Client: The target is a norsolorinic acid reductase-like protein from sordariomyceta fungi, and the binder is a nanobody.

Target sequence: MTSTIVLISGANRGLGKGLLELYLAKPDHIVIAANRDPENAASKALAKLPTGSGSRLIVVKVDASIETDALEAVKTLTSQGIDHIDIVIANAGVSYAWPKVSELKIEDLQGHLVPNVFGVVWLYQATLPLLLKAERPKFATIGSTSGCLEVSCSSRERWYWVLFMIADFKQ

Starting design: EVQLVESGGGLVQPGGSLRLSCVGSGRGFDPLFMGWYRQAPGQEPEFLARIFLDGSIEYADSVKGRFTISRDLAKSTVYLQMDYLKPEDTAVYYCNALLVDTWEEAWGQGTQVTVSS

Backbone model:
């Protein structure tokens, strides 16, 4: 029996935790929480979540602002016997400054772009070898209405208020 | 299979209110979000509102302040409360959901809302 393997970044609160809870409660799922701080209380509390038959949780460190974290996390997952990933959900991000454009500091812009844009690309690149080994891999991003990644769908027109990138590598 | 069924449409006078309901059912009904679109004859479908599994909500600017989305998790139901209705709100209203098992959207068959004197 082959488990479905799902990796979720930013899985210790909010929408990411909600997604983690949904997958973890299903049977035969390996759910990977790629959290900024695996040792904080929110990450440790994930171990107590209801878990479906044959399912399990793995917590790894991924800080979306750190270029090398996603690659190190994939190395850790591989050493633990993870040989593919079916679904990657890039949900990590920050929002801490929203000044008028006339008052925008480049440092604050960079502080949002690095985790919200570069962090998604780094996670995609790091997980791509494992995604390519899955039968029907999906990579999805979850952004705010002010964040933009182009959405493409293979078979039907869809309209989103929130931009999602869903990639189907075998279609 | 997953099904979404809308109800609550009908004829209403300008300035009136309607509440739409959408019930999701079936194997694999685990939505990341549920939401509402509408389509008037000869026009493109228009996003109105959606509610995510964590309770966060998005509205289209065109309906902010007049439409309110809510849900009842126990009944797998999402609602759209529509107030201060105008003839321009006349359309077929569709419920949709993005399902986490497939990452595909499910759509209802639609319910007609007509605003006229």
């Amino acid at each position: 029996m082959t488990s479905t393997i799902v990796l979720i970044s930013g899985a210790n609160r909010g929408l990411g935790k909600g997604l983690l809870e949904l997958y973890l409660a299903k049977p035969d799922h390996i759910v990977i929480a790629a959290n900024r701080d695996p040792e904080n209380a929110a990450s440790k509390a994930l171990a107590k979540l209801p878990t479906g038959s044959g399912s399990r949780l793995i917590v790894v460190k991924v800080d979306a602002s750190i270029e090398t974290d996603a690659l190190e996390a994939v190395k850790t997952l591989t050493s633990q016997g993870i040989d593919h990933i079916d679904i990657v959900i890039a949900n990590a991000g920050v929002s801490y400054a929203w000044p008028k454009v006339s008052e925008l500091k480049i440092e604050d812009l960079q502080g949002h772009l690095v985790p919200n844009v570069f962090g998604v690309v780094w996670l995609y690149q790091a997980t791509l070898p494992l995604l390519l080994k899955a039968e029907r891999p999906k990579f999805a991003t979850i952004g705010s209405t002010s964040g933009c990644l182009e959405v493409s769908c293979s078979s039907r027109e869809r309209w989103y208020w929130v931009l999602f990138m869903i990639a189907d590598f075998k279609q | 299979e997953v099904q979404l069924v809308e109800s609550g449409g009908g004829l209403v006078q300008p300035g009136g209110s309607l509440r739409l309901s959408c019930v999701g059912s079936g194997r694999g009904f685990d939505p990341l979000f549920m939401g509402w679109y509408r389509q008037a004859p000869g026009q493109e479908p228009e996003f109105l509102a959606r509610i995510f599994l964590d309770g966060s909500i998005e509205y289209a600017d065109s309906v902010k302040g007049r439409f309110t989305i809510s849900r009842d998790l126990a009944k797998s139901t999402v609602y759209l409360q529509m107030d201060y209705l105008k003839p321009e709100d006349t359309a077929v209203y569709y419920c949709n959901a993005l399902l986490v098992d497939t990452w595909e959207e499910a759509w209802g068959q639609g319910t007609q809302v007509t605003v006229s004197s």

How does it sit?

Consultant: Every structure here is modeled, so each effect on binding is a prediction, not a measurement. Numbering runs sequentially along each chain, without an antibody scheme.

The binder's Leu32 in CDR1 and Phe52 and Leu53 in CDR2 cover a hydrophobic helical patch around target Leu15 and Leu19, while its Asp54 hydrogen-bonds to the Leu15 backbone. In CDR3, Val100 and Trp103 hydrogen-bond to target Tyr23, and Trp103 reaches the strand residues Ile89 and Ala140. Binder Asp30 and Asp101 form salt bridges with target Lys26.

Client: What does the trial of D101F+E104D do?

Consultant: Predicted affinity hardly changes, so neither is kept. Phe101 lies against target Leu22, Tyr23 and Lys26, and both Lys26 salt bridges disappear as the binder shifts. New packing may offset the lost charge pairs. Position 104 loses only a faint contact with target Arg136.

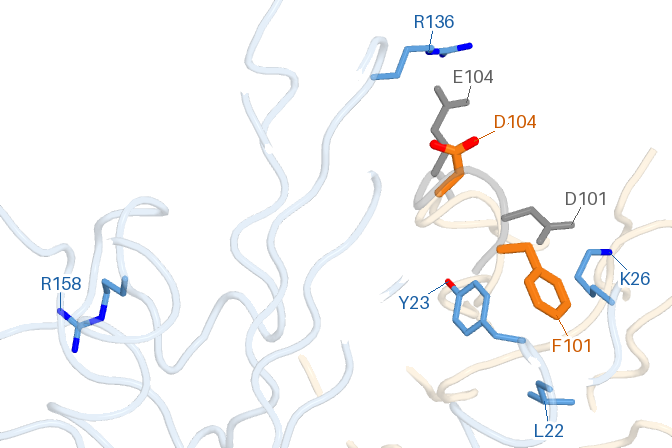
D101F+E104D near target Leu22, Tyr23, Lys26 and Arg136, with old side chains gray, new ones orange and target residues blue. Here and below, any dashes link polar atoms that lie close in one sampled model; the discussion ignores those that don't recur across predictions.

Client: And D54W+W103F?

Consultant: The calculation strongly disfavors it and finds no reliable pose. Phenylalanine lacks the ring NH that Trp103 can offer target Tyr23, while tryptophan at 54 puts bulk beside the Leu15 backbone. Either could be responsible.

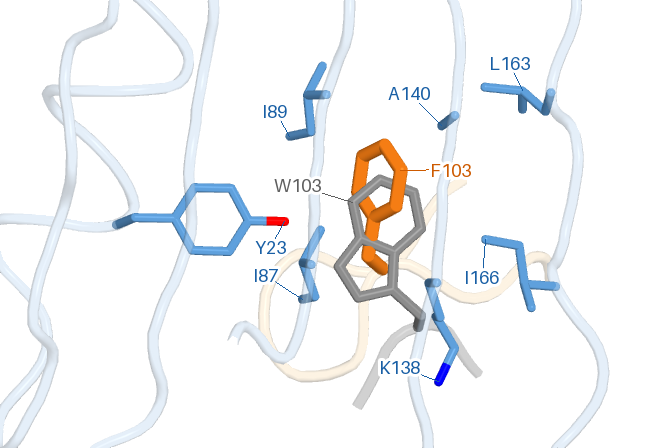
W103F with target Tyr23, Ile89 and Ala140.

Client: What about D30Y+T102L?

Consultant: Predicted affinity falls. Tyr30 still touches target Leu22 and Lys26 but cannot form a salt bridge. Leu102 gains a backbone hydrogen bond to target Lys138, yet the shifted binder loses Val100's contact with Leu22. The losses apparently outweigh the gains.

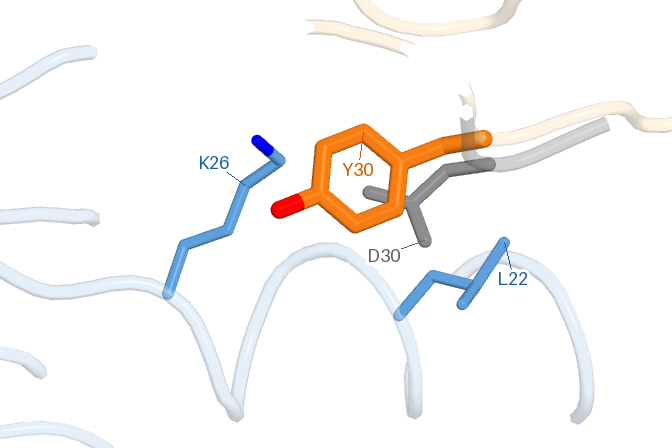
D30Y with target Leu22 and Lys26.

Client: V100M?

Consultant: Predicted affinity falls sharply, with no dependable pose. Val100 nestles among target Leu19, Leu22 and Tyr23, its backbone bonded to Tyr23. Methionine is also hydrophobic, so its greater length is the likely problem.

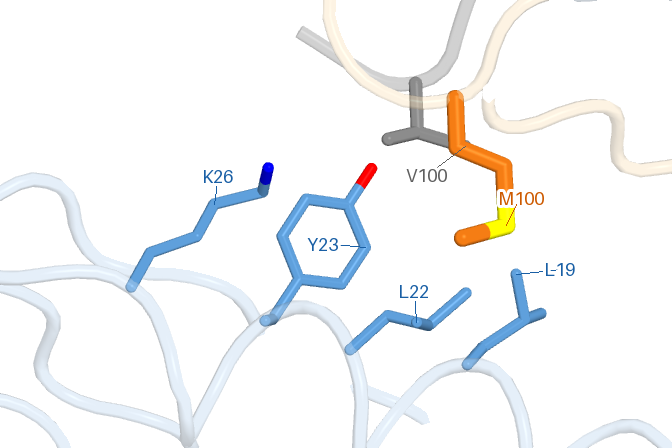
V100M with target Leu19, Leu22 and Tyr23.

Client: How does D30L+R50H fare?

Consultant: It is disfavored by the calculation, and its placement is uncertain. Leucine removes Asp30's charge pairing with target Lys26, while Arg50 in CDR2 only grazes target Trp161 to begin with. The contacts cannot apportion the loss.

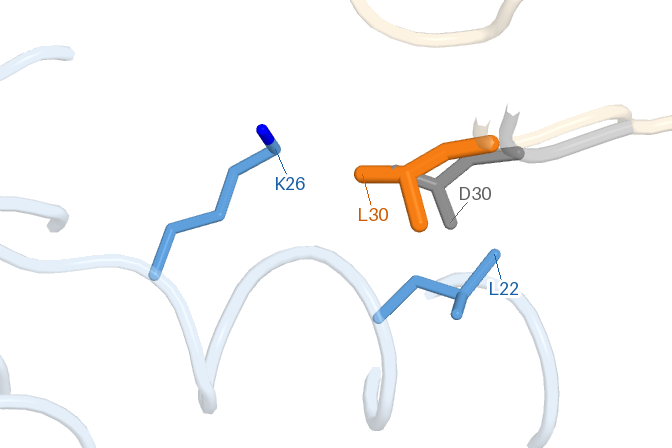
D30L with target Leu22 and Lys26.

Client: R50Y+W103G?

Consultant: The pair brings a large fall in predicted affinity and no trustworthy pose. Glycine removes the whole ring that meets target Tyr23, Ile89, Ala140 and Ile166. That probably matters more than replacing the peripheral Arg50.

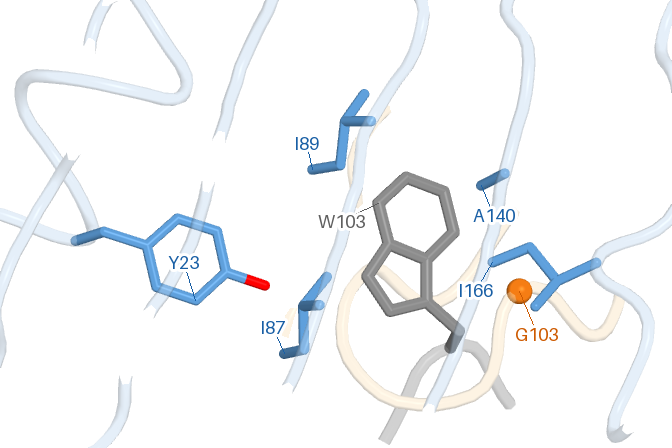
W103G with target Tyr23, Ile89, Ala140 and Ile166.

Client: Next is L98I+E105D.

Consultant: Predicted affinity stays about level, and the starting design remains the best design so far. The pose moves, but neither CDR3 position holds a steady target contact before or after these conservative substitutions.

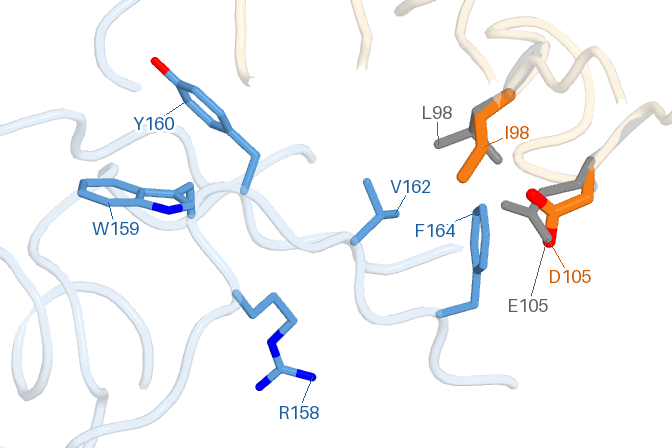
L98I+E105D with target Arg158, Tyr160 and Phe164.

Client: What happens with D54N+L99I?

Consultant: The calculation disfavors it. Asn54 still touches target Leu15, but the backbone hydrogen bond and Gly14 contact are gone. Position 99 has no steady contact either way, which suggests that aspartate's carboxylate suits this backbone better than an amide does.

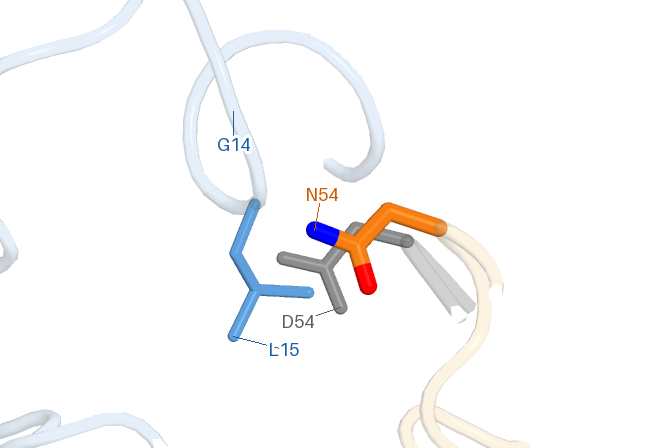
D54N with target Gly14 and Leu15.

Client: And D54E+W103F?

Consultant: Predicted affinity falls steeply, leaving no convincing pose. Glutamate keeps the charge but may overreach the target's Leu15 backbone. Phe103 again cannot hydrogen-bond to target Tyr23, so the two effects remain entangled.

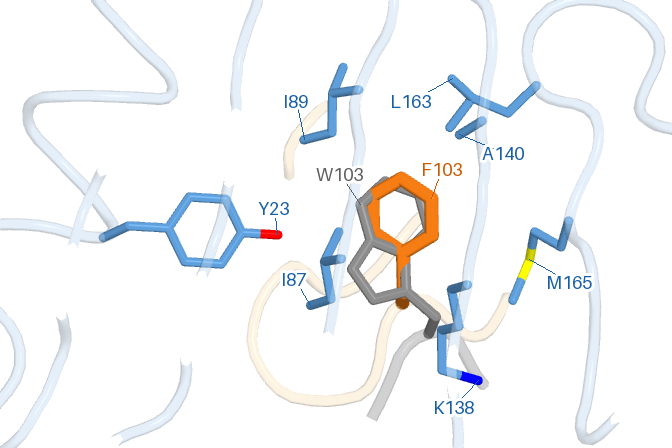
W103F with target Tyr23, Ile87, Ile89 and Ala140.

Client: R50Y+L53Y?

Consultant: This pair is disfavored by the calculation. Tyr50 makes no steady contact, and Tyr53 trades target Leu19 for Leu22. The binder shifts, gaining salt bridges from Glu104 to target Arg136 and Lys138, but its Leu32 and Phe52 leave Leu15 and its Asp54 leaves Gly14. The larger ring at 53 may pry CDR2 off the helix.

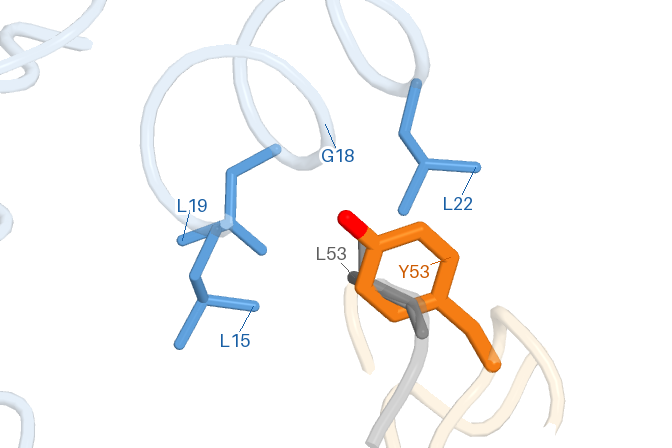
L53Y with target Leu15, Gly18, Leu19 and Leu22.

Client: What does F52D do?

Consultant: Predicted affinity falls a long way, and no pose is well supported. Phe52 covers target Leu15, and a small charged side chain is presumably a poor partner for that nonpolar surface.

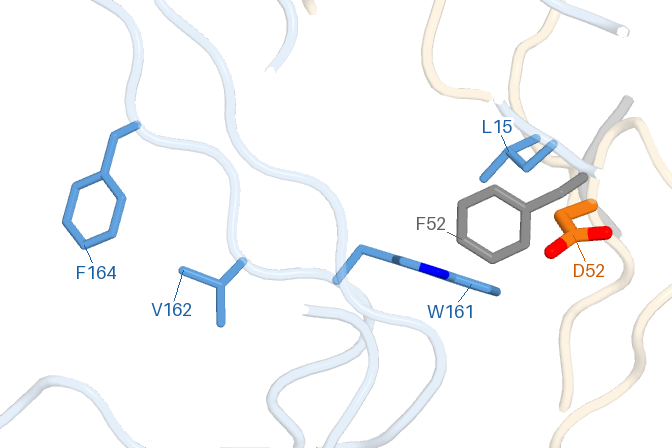
F52D with target Leu15, Trp161 and Val162.

Client: D54A+L98I?

Consultant: It is strongly disfavored by the calculation, with no settled placement. Alanine's side chain cannot hydrogen-bond to the target's Leu15 backbone. Since L98I was tolerated in an earlier pair, losing Asp54 is the likelier cause.

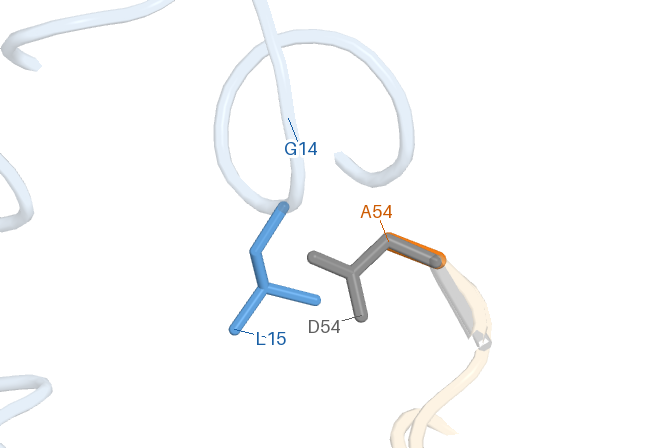
D54A, laid onto the earlier design's pose, with target Gly14 and Leu15.

Client: How about L32I+F52W?

Consultant: Predicted affinity rises sharply, making this the best design so far. Ile32 keeps target Leu19 and gives up Leu15, while Trp52 keeps Leu15 and extends to Ile142 and Arg158. In the shifted pose, binder Asp54 forms a salt bridge with Arg158, Ser56 hydrogen-bonds to it, and Glu58 meets target Glu157. The broader ring plausibly links helix and strand, though the two substitutions share the credit.

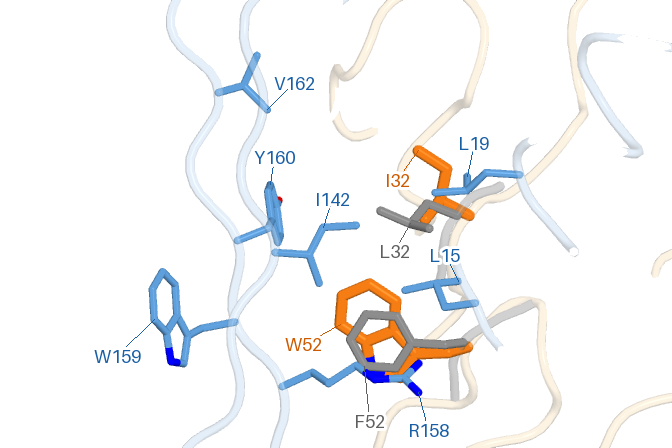
L32I+F52W with target Leu15, Leu19, Ile142 and Arg158.

Client: What does S56Y do on that background?

Consultant: The calculation favors it, and it is carried forward. In CDR2, Tyr56 replaces serine's hydrogen bond to target Arg158 with one to the Arg156 backbone, and rests against both arginines. Tyrosine likely suits this strand because it offers both a flat ring and a hydroxyl. Binder Glu104 also gains contact with target Phe164.

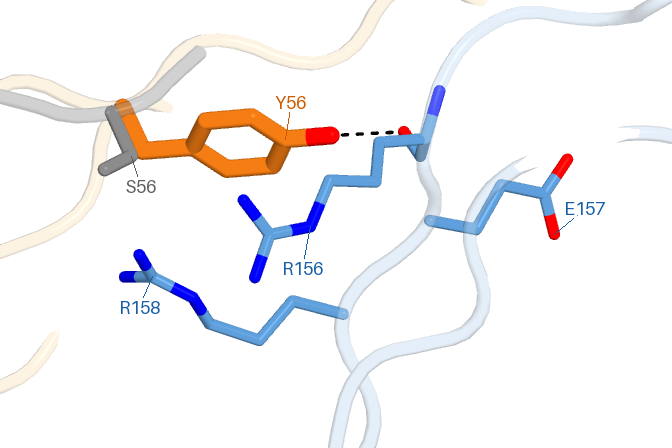
S56Y with target Arg156, Glu157 and Arg158.

Client: And L53V+E58D?

Consultant: Predicted affinity rises, so both join the best design so far. Val53 retains target Gly18 and Leu22 but releases Leu15 and Leu19. Asp58 keeps glutamate's hydrogen bond to the target's Arg158 backbone and adds packing against Glu157 and Arg158. Shorter side chains may let CDR2 sit closer, but neither is tested alone.

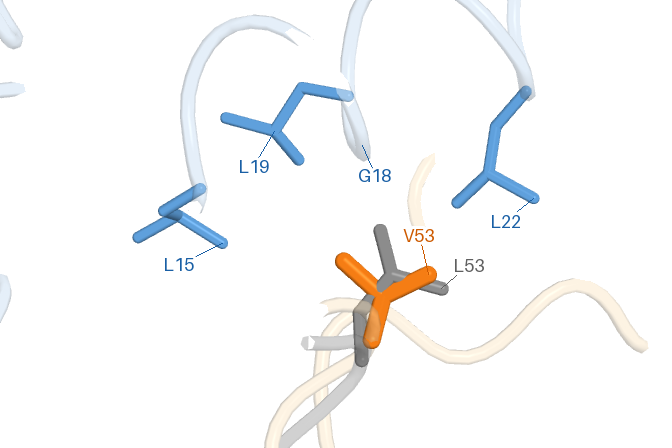
L53V with target Leu15, Gly18, Leu19 and Leu22.

Client: D58N?

Consultant: Here predicted affinity falls, so Asp58 stays. Asn58 hydrogen-bonds to target Glu157 but loses the packing and the bond to the Arg158 backbone. An acidic group seems better at holding that arrangement, despite the neighboring glutamate.

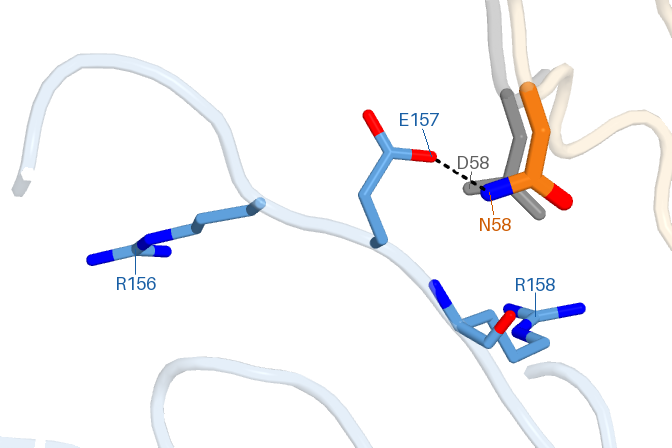
D58N with target Arg156, Glu157 and Arg158.

Client: What about I32Y+E104L?

Consultant: The calculation heavily disfavors it and yields no reliable pose. Tyrosine may be too bulky where Ile32 meets target Leu19, and leucine alters the residue touching target Phe164. The contacts do not reveal which matters.

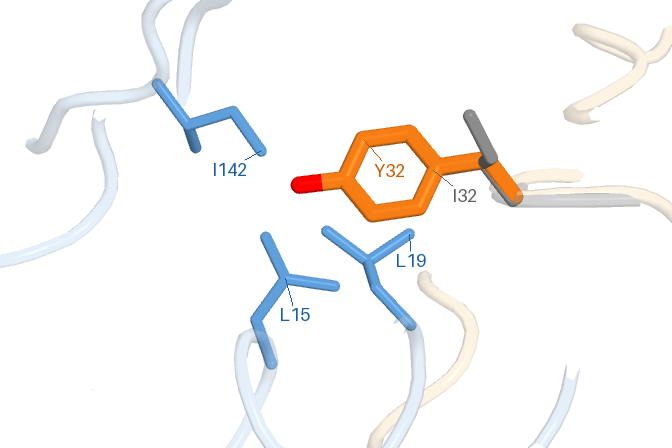
I32Y, laid onto the earlier design's pose, with target Leu15, Leu19 and Ile142.

Client: Which design is best overall?

Consultant: The one carrying L32I+F52W+L53V+S56Y+E58D. Its predicted affinity is far above the starting design's, and its interface is modeled with confidence.

Final design: EVQLVESGGGLVQPGGSLRLSCVGSGRGFDPIFMGWYRQAPGQEPEFLARIWVDGYIDYADSVKGRFTISRDLAKSTVYLQMDYLKPEDTAVYYCNALLVDTWEEAWGQGTQVTVSS

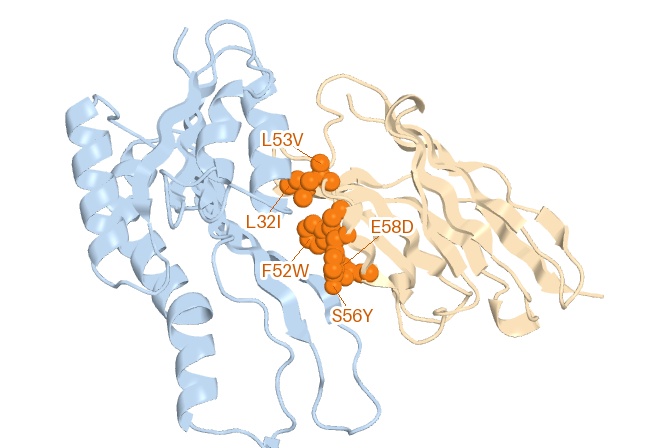
The whole final complex, with the target pale blue, the binder pale orange and side chains that differ from the start as orange spheres.

Client: So what does this target want from a binder?

Consultant: The predictions favor covering both its hydrophobic helix and the neighboring strands. On the helix, that means compact aliphatic side chains at binder positions 32, 53 and 100, against target Leu19, Gly18, Leu22 and Tyr23. Binder Trp52 spans target Leu15 and Arg158, while Trp103 hydrogen-bonds to Tyr23 and lies across the strands, including Ile89, Ile142, Tyr160 and Val162.

They also favor partners for the target's exposed backbone: binder Asp54 at Leu15, Tyr56 at Arg156 and Asp58 at Arg158. Binder Asp30 and Asp101 pair with target Lys26, though one variant loses both salt bridges at little predicted cost.

The clearest things to avoid are aspartate at 52, methionine at 100 and asparagine at 58. Replacing Asp30, Asp54 or Trp103, or putting tyrosine at 32 or 53, is also disfavored, although that evidence comes only from paired substitutions.